The surface this binder covered, on a YjgF-like protein from Dikarya, had three parts: a short helix, an exposed strand bearing acidic side chains, and a loop with a phenylalanine and a glutamate. The binder was a 75-residue minibinder that laid its own strands across all three. Every structure and binding effect I describe came from computation, and none was measured.

The target sequence: MASLTYVNEDGAGQKHSDLCHYSQAVILPGNIVKCAGQGGWTNSGDLDASDTRKQIDLAFENVDKVLQATGLKGWEDVYLVRTYHVDMGASYDYLVEKLKKRIPGHRPVWTAISVPRLAFPEILIEVEVEAFKNQA

The starting binder: GTVTFDPSKGAVYTDDDGDEYRFRVIKEEDGSYRVEADDPDVKDVFHYYNPKKNYVVFMLELKKPRLKLGLVNLN

Backbone model:
Amino acid sequence: MASLTYVNEDGAGQKHSDLCHYSQAVILPGNIVKCAGQGGWTNSGDLDASDTRKQIDLAFENVDKVLQATGLKGWEDVYLVRTYHVDMGASYDYLVEKLKKRIPGHRPVWTAISVPRLAFPEILIEVEVEAFKNQA
Amino acid sequence: GTVTFDPSKGAVYTDDDGDEYRFRVIKEEDGSYRVEADDPDVKDVFHYYNPKKNYVVFMLELKKPRLKLGLVNLN
């Protein structure tokens, strides 16, 4: 598909794109941005399997970074969330808290899904979003 | 993180905390490159060689369950 714009943020995003052959976001007709799931890696790509809450915090930051790389504000523009949990009991309540604190002004549609593992066993959570690009 | 080349240690990845992890860059017969672990703290290594830009992206999976992501520029 030659007419779509694919975007990676400058930090870990381009390295992940090279390593695993994917893009972090695509800009679609109708002002829609669809993002690949974001794990809890730092800007340099470090990821720590021992701290679920830190991975959630970083995943939320990474969603903002990817959306901002597409020209959006960030989480404020998100209308759809899918979260993938290796251990739902360890992560679900904190995920609800993050959503309430980060986007108190609206409630995106959301599905939370348990999975036996993500692409690497060290990744405990992935956060996938779709967002609407407001043309001001 | 940063990559340095040391005559005594070989290739070294230094993370943002200053921790060092040794690895090797190996040129294959077909002109591509791969990365191997050379550090007792590394459990596995994943890599991709970009022939257009002549670099290797790599990910180190540590025995402490952490991932490190780096790049070696071969130019």
């Amino acid at each position: 598909m030659a007419s779509l714009t694919y975007v990676n943020e400058d930090g870990a995003g381009q390295k992940h794109s090279d390593l695993c052959h994917y893009s972090q976001a695509v800009i679609l007709p109708g002002n829609i941005v669809k993002c690949a799931g974001q794990g809890g890696w730092t800007n340099s790509g470090d990821l720590d399997a021992s701290d679920t809450r830190k991975q959630i915090d970083l995943a939320f930051e990474n969603v903002d970074k990817v959306l901002q790389a597409t020209g959006l504000k960030g989480w404020e523009d998100v209308y759809l969330v899918r979260t993938y949990h290796v251990d739902m009991g360890a992560s679900y309540d904190y995920l609800v808290e993050k959503l309430k604190k980060r986007i108190p002004g609206h409630r995106p549609v959301w599905t939370a899904i348990s999975v036996p593992r993500l692409a690497f066993p060290e990744i405990l959570i992935e956060v996938e979003v779709e967002a609407f690009k407001n043309q001001a | 993180g940063t990559v340095t080349f040391d005559p005594s240690k070989g290739a070294v990845y230094t993370d943002d905390d200053g921790d060092e992890y040794r690895f090797r860059v190996i040129k294959e017969e077909d002109g591509s490159y791969r990365v191997e672990a050379d550090d007792p703290d590394v459990k596995d290594v994943f890599h991709y060689y970009n022939p257009k830009k002549n670099y290797v992206v790599f990910m180190l999976e540590l025995k402490k369950p952490r991932l490190k992501l780096g790049l070696v520029n071969l130019n």

At the outset, the binder's seventh strand ran alongside the target's strand, with Leu67 making a backbone hydrogen bond to the target's Leu47. The binder's fifth and sixth strands covered the target's Asp18, Leu19 and Phe120. Each design was made from the best one so far, which I'll call the parent sequence, and was compared with it.

The first design combined F46W and L69A. The binder's Phe46 had rested on the target's Phe120, while Leu69 nestled among the target's Ala12, Lys15, His16 and Gly45. The predicted verdict was destabilizing for binding. No reliable pose emerged, so the cause could have been the bulkier tryptophan, the space left by alanine, or both.

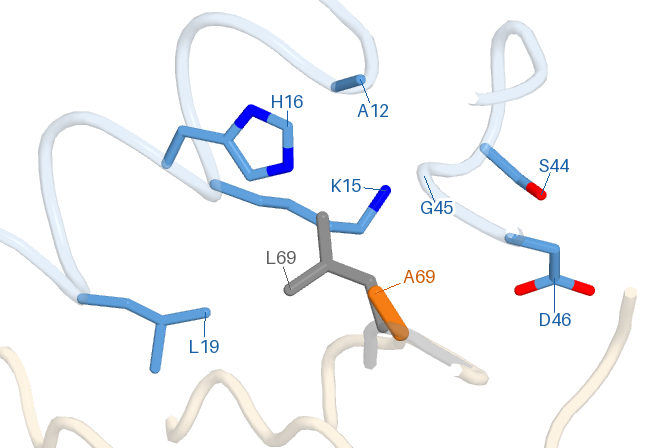
L69A beside the target's Ala12, Lys15, His16 and Gly45, with the old side chain gray, the new one orange and target residues blue. The close-ups each come from a single predicted structure, whose polar contacts are dashed; some don't hold up in repeat predictions, and the text doesn't count them.

Next, L69E alone put a glutamate where that leucine had met the target's helix. On the prediction, I'd call it a heavy loser for binding. The model could not place the binder with confidence. Probably a carboxylate was costly to shield from water in a spot that had held a hydrocarbon side chain.

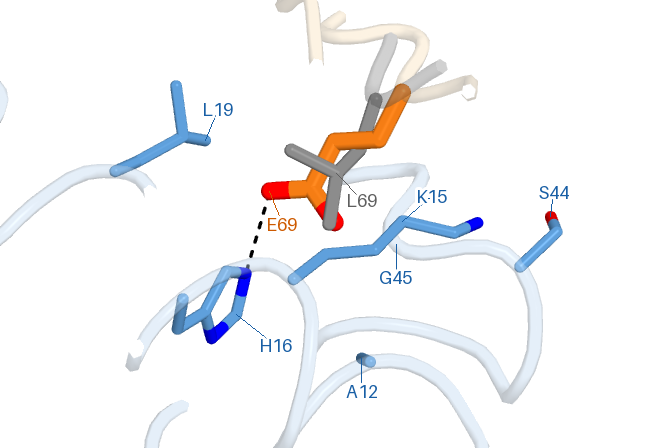
L69E near the target's Ala12, Lys15 and His16.

L69D tried the shorter acid in the same niche by the target's Lys15 and His16. With aspartate swapped in, the binder ended up a far weaker predicted binder, again without a trustworthy pose. Having a target lysine nearby was apparently not enough to make a negative charge welcome.

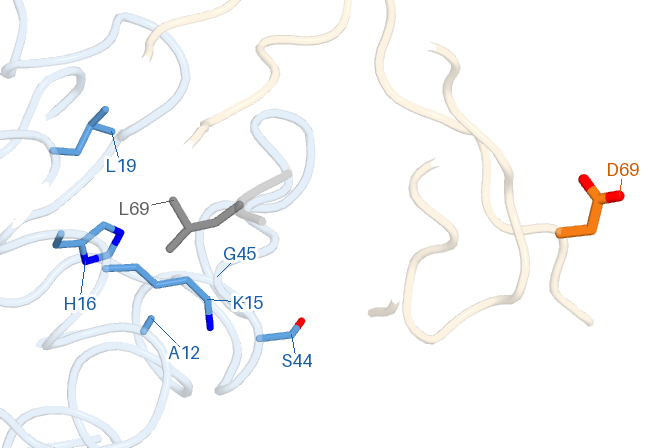
L69D, overlaid on the parent's pose, near the target's Lys15, His16 and Gly45.

K68Y replaced a binder lysine that lay against the target's Asp46 and formed a salt bridge with it. The substitution boosted predicted affinity and entered the parent sequence. Tyrosine still covered Asp46, the backbone of the binder's Gly1 gained a hydrogen bond to that residue, and the binder's Asp15 no longer sat close to its like charge. An exposed salt bridge is often worth little, and a broad ring may have fitted better.

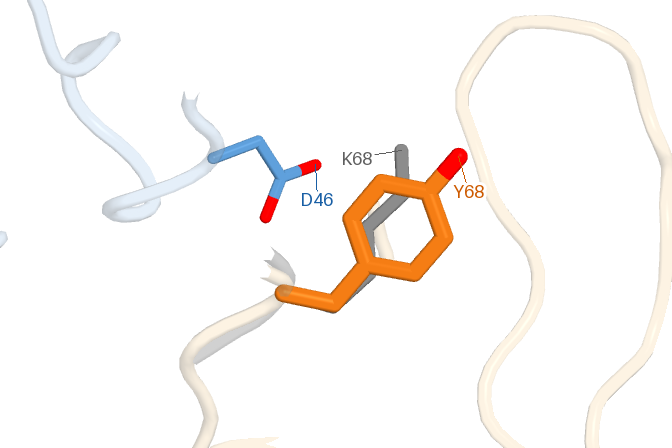
K68Y beside the target's Asp46.

Then came M59L with G70A. The binder's Met59 touched the target's Leu19 and Phe120, and Gly70 only grazed the target's Lys15. This variant showed reduced binding in the prediction. Leucine kept both of methionine's partners and alanine made no lasting contact. The binder's Val57 left the target's Asp18, while Leu69 gained a backbone hydrogen bond to Lys15. These mixed changes did not explain the decline.

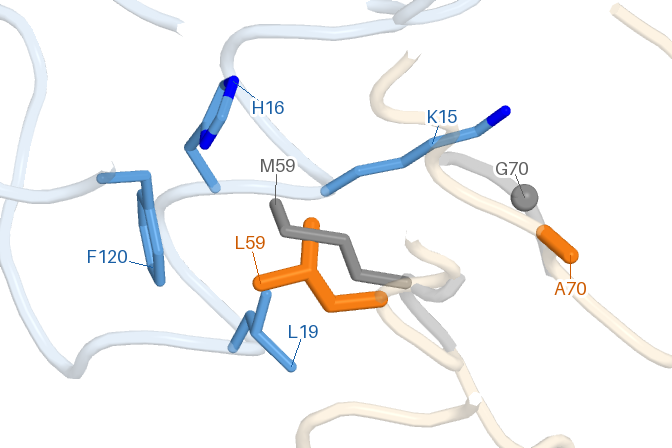
M59L and G70A with the target's Lys15, His16, Leu19 and Phe120.

F46K and E61R both faced the target's loop, where the binder's Phe46 met Phe120 and its Glu61 pressed against the like-charged Glu122. The computed verdict was stabilizing for binding, and both substitutions joined the parent sequence. Lysine still lay on Phe120, while arginine reached the target's Pro121 and formed a salt bridge with Glu122. Turning repulsion into attraction was the likeliest explanation, although neither substitution was tested alone.

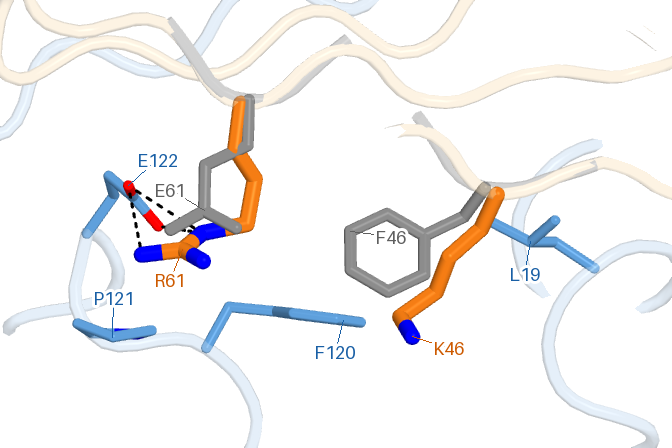
E61R and F46K with the target's Phe120, Pro121 and Glu122.

The following design paired Y13F with R66L. The binder's Tyr13 hydrogen-bonded to the target's Asp46, and Arg66 lay along the target's Asp48. I'd call the pair a predicted loser for binding. Both replacements merely brushed the target's strand. Removing a hydroxyl and a positive charge presumably left those aspartates without suitable partners, though I couldn't divide the blame.

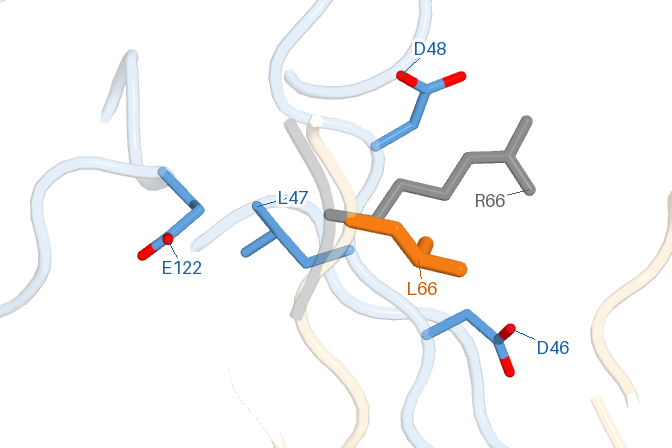
R66L near the target's Asp46, Leu47 and Asp48.

K46Q and V57K changed the binder's lysine on the target's Phe120 and its valine by the target's Lys15 and Asp18. With these swapped in, the binder was predicted to be much weaker, and it found no dependable pose. A lysine at 57 might have crowded or repelled Lys15, but the glutamine could also have contributed.

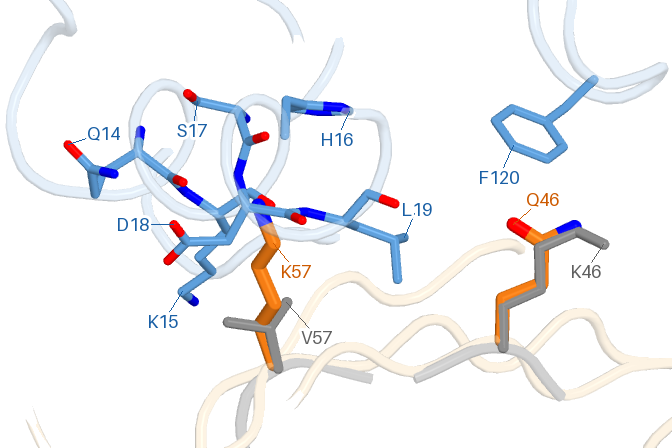
V57K and K46Q, overlaid on the parent's pose, with the target's Lys15, Asp18 and Phe120.

T4E, D16T and Y48F arrived together. The binder's Thr4 had no regular target contact, its Asp16 sat near the target's Asp46, and its Tyr48 covered the target's Asp18 and Leu19. The substitutions raised predicted affinity, and all three passed into the parent sequence. Glu4 stayed off the interface, Thr16 only skimmed Asp46, and Phe48 kept the tyrosine's partners. The binder's Met59 and Leu67 now also reached the target's Trp41. Less repulsion and closer hydrophobic packing plausibly helped, but no single substitution could be credited.

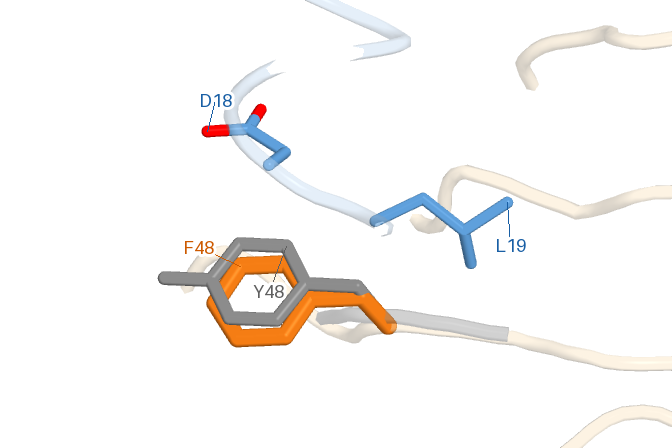
Y48F over the target's Asp18 and Leu19.

Y55H altered a binder tyrosine that both leaned on the target's Asp18 and hydrogen-bonded to it. The variant showed reduced modelled binding. Histidine kept the hydrogen bond but lost the packing, and the binder's Met59, Leu67 and Leu69 all came away from the target's Trp41. The larger ring seemed to matter as well as the bond.

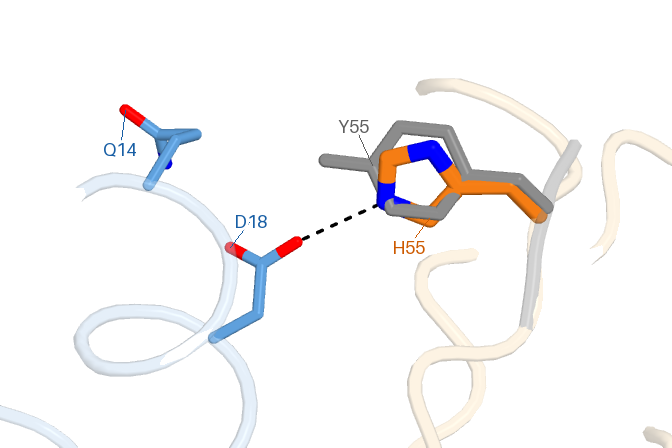
Y55H with the target's Gln14 and Asp18.

In the design with T16Y and R61N, the binder gave up a threonine at the fringe of the target's Asp46 and the arginine that engaged the target's Pro121 and Glu122. The predicted verdict was strongly destabilizing. Tyr16 found a hydrogen bond to the target's Asp48, but Asn61 hardly reached Glu122, and contacts with the target's Trp41 disappeared. I suspected the lost salt bridge, though the tyrosine may have played a part.

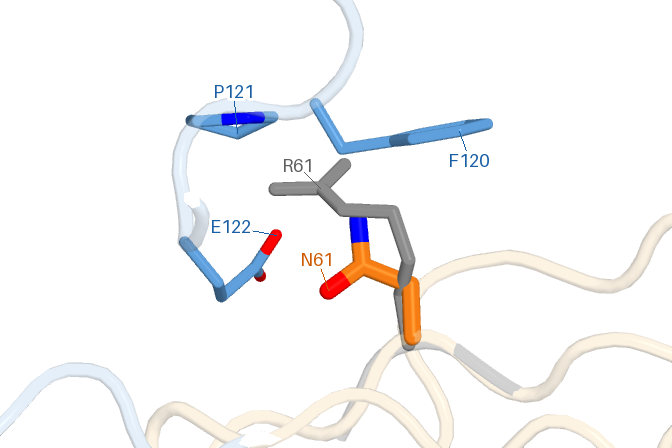
R61N facing the target's Phe120, Pro121 and Glu122.

R66N, on its own, removed a binder arginine that by now had a salt bridge with the target's Asp48. I'd call it a loser in predicted binding. Asparagine turned to the target's Leu47 and hydrogen-bonded to the backbone of Ala49, while the binder's Pro65 lost its own backbone bond to Ala49. The new contacts apparently could not replace the charge pair.

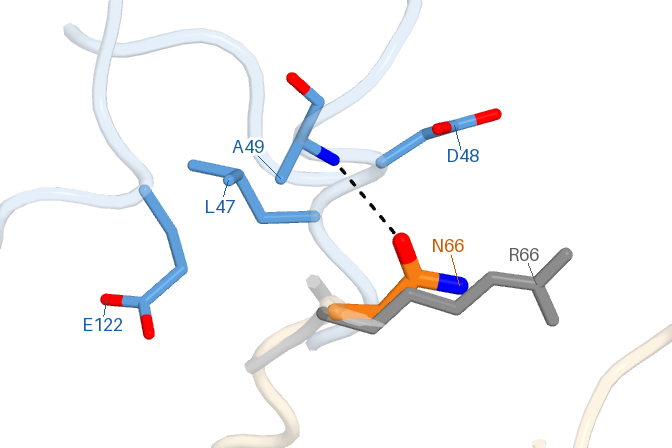
R66N among the target's Leu47, Asp48 and Ala49.

R66S put a smaller polar residue in place of that same partner for the target's Asp48. With serine swapped in, the binder was again expected to be weaker. Serine made only glancing contacts, and a new salt bridge from the binder's Lys43 to the target's Glu122 did not compensate. Leucine, asparagine and serine all lacked arginine's reach and charge, which was probably what this position needed.

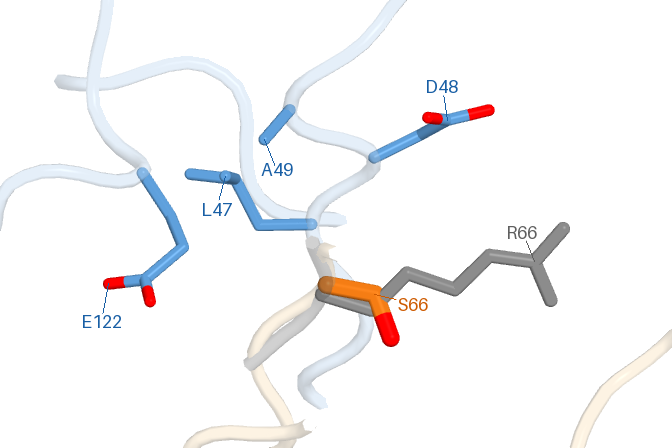
R66S near the target's Leu47, Asp48, Ala49 and Glu122.

Y13I and L71M replaced the binder's tyrosine bonded to the target's Asp46 and its leucine resting on the target's Lys15. The substitutions severely compromised predicted affinity. Isoleucine had no stable contact, methionine scarcely met Lys15, and the binder's Gly1 lost its backbone bonds to the target's Ser44 and Asp46. Tyr13 may have helped hold this region together, but it was never changed alone.

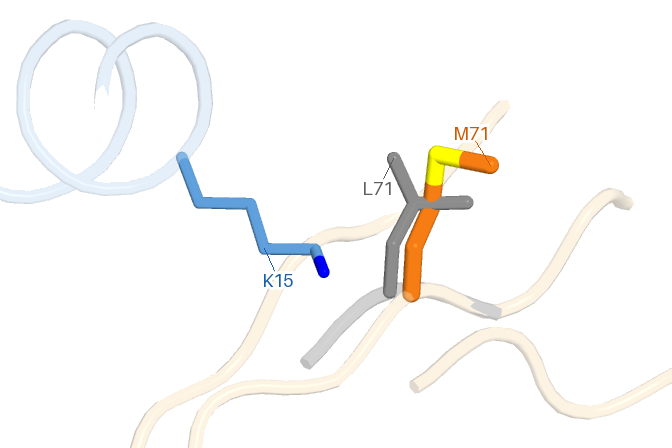
L71M beside the target's Lys15.

L69S changed the binder leucine that now lay against the target's Lys15, His16 and Trp41. The variant showed reduced predicted binding. Serine kept the backbone bonds to the target's Lys15 and Gly45 and added a hydrogen bond to His16, but the packing was gone. I inferred that nonpolar bulk counted for more here than an extra polar bond.

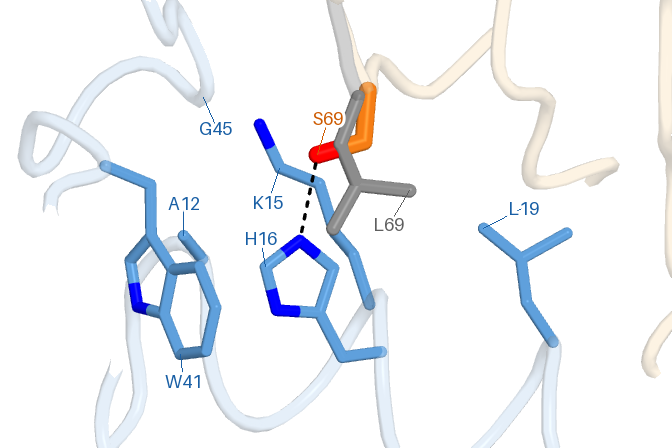
L69S among the target's Lys15, His16, Trp41 and Gly45.

H47F concerned a binder histidine in only faint contact with the target's Leu19. The computed verdict was strongly destabilizing for binding. Phenylalanine touched Leu19 just as lightly, so local contacts offered no explanation. The binder's Met59 and Leu67 lost the target's Trp41, perhaps because the binder's sheet had shifted.

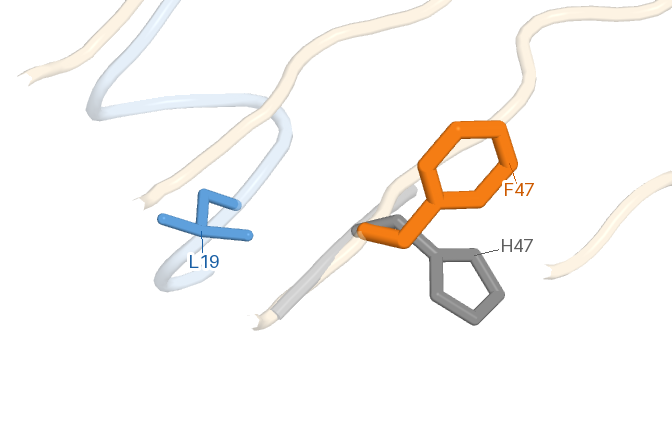
H47F near the target's Leu19.

G1N added a side chain at the binder's amino terminus, whose backbone hydrogen-bonded to the target's Ser44 and Asp46. I'd call it a big predicted loser. Asparagine bonded to Asp46, but the link to Ser44 vanished, as did the binder's Tyr68 bond to that serine's backbone. Glycine's small size may have let the terminus tuck in.

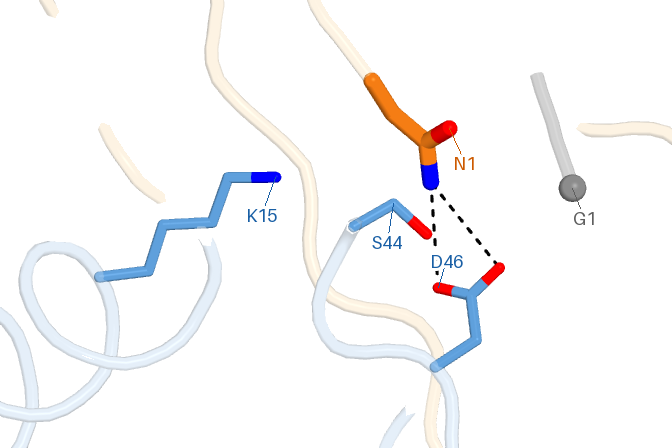
G1N with the target's Ser44 and Asp46, the old binder overlaid on the new pose.

L69K and L71Y replaced two binder leucines that touched the target's Lys15, with Leu69 also contacting His16 and Trp41. With both swapped in, the binder came out weaker in the prediction. Tyrosine still rested on Lys15. The new lysine lay against His16 and Trp41 and hydrogen-bonded to His16, but lost Lys15, possibly through charge repulsion. The tyrosine's share remained unknown.

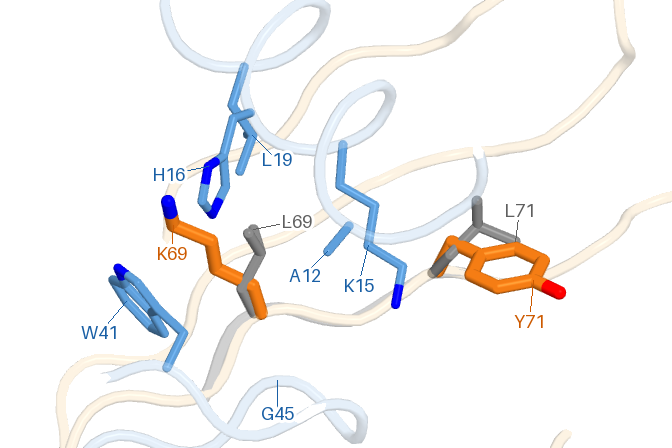
L69K and L71Y with the target's Lys15, His16 and Trp41.

The best design overall was therefore the one that added T4E, D16T and Y48F to K68Y, F46K and E61R. It had a confidently modelled interface and was predicted to bind far better than the start.

Its sequence: GTVEFDPSKGAVYTDTDGDEYRFRVIKEEDGSYRVEADDPDVKDVKHFYNPKKNYVVFMLRLKKPRLYLGLVNLN

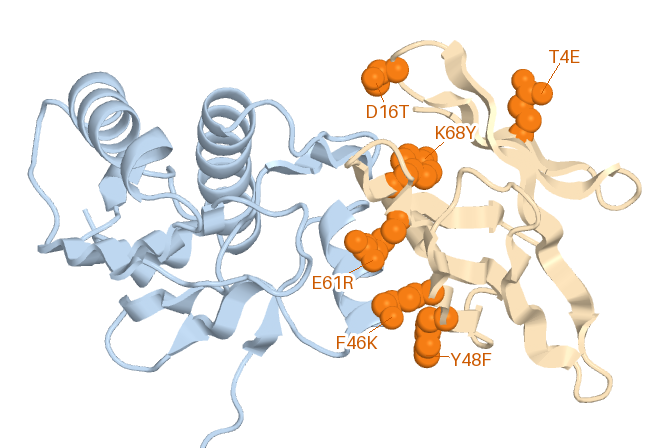
The final complex, with the target pale blue, the binder pale orange and side chains that differ from the start as orange spheres.

So what did this target want? The predictions favored a binder strand paired through its backbone with the target's Gly45, Leu47 and Ala49, and a hydrophobic center in which the binder's Met59, Leu67 and Leu69 covered the target's Trp41, with Met59 and Leu67 also reaching Phe120. Around that center they favored binder arginines at 61 and 66, facing the target's Glu122 and Asp48. Near the target's Asp46 they favored tyrosines at binder positions 13 and 68 and glycine at the amino terminus, and over the target's Asp18, aromatic rings at binder positions 48 and 55.

They argued against small or charged residues at binder position 69, acids above all, and against shortening Arg66 or Tyr55. Less directly, they argued against placing binder acids beside the target's acids. And they favored keeping the binder's His47, where phenylalanine was costly even though neither side chain made much contact with the target.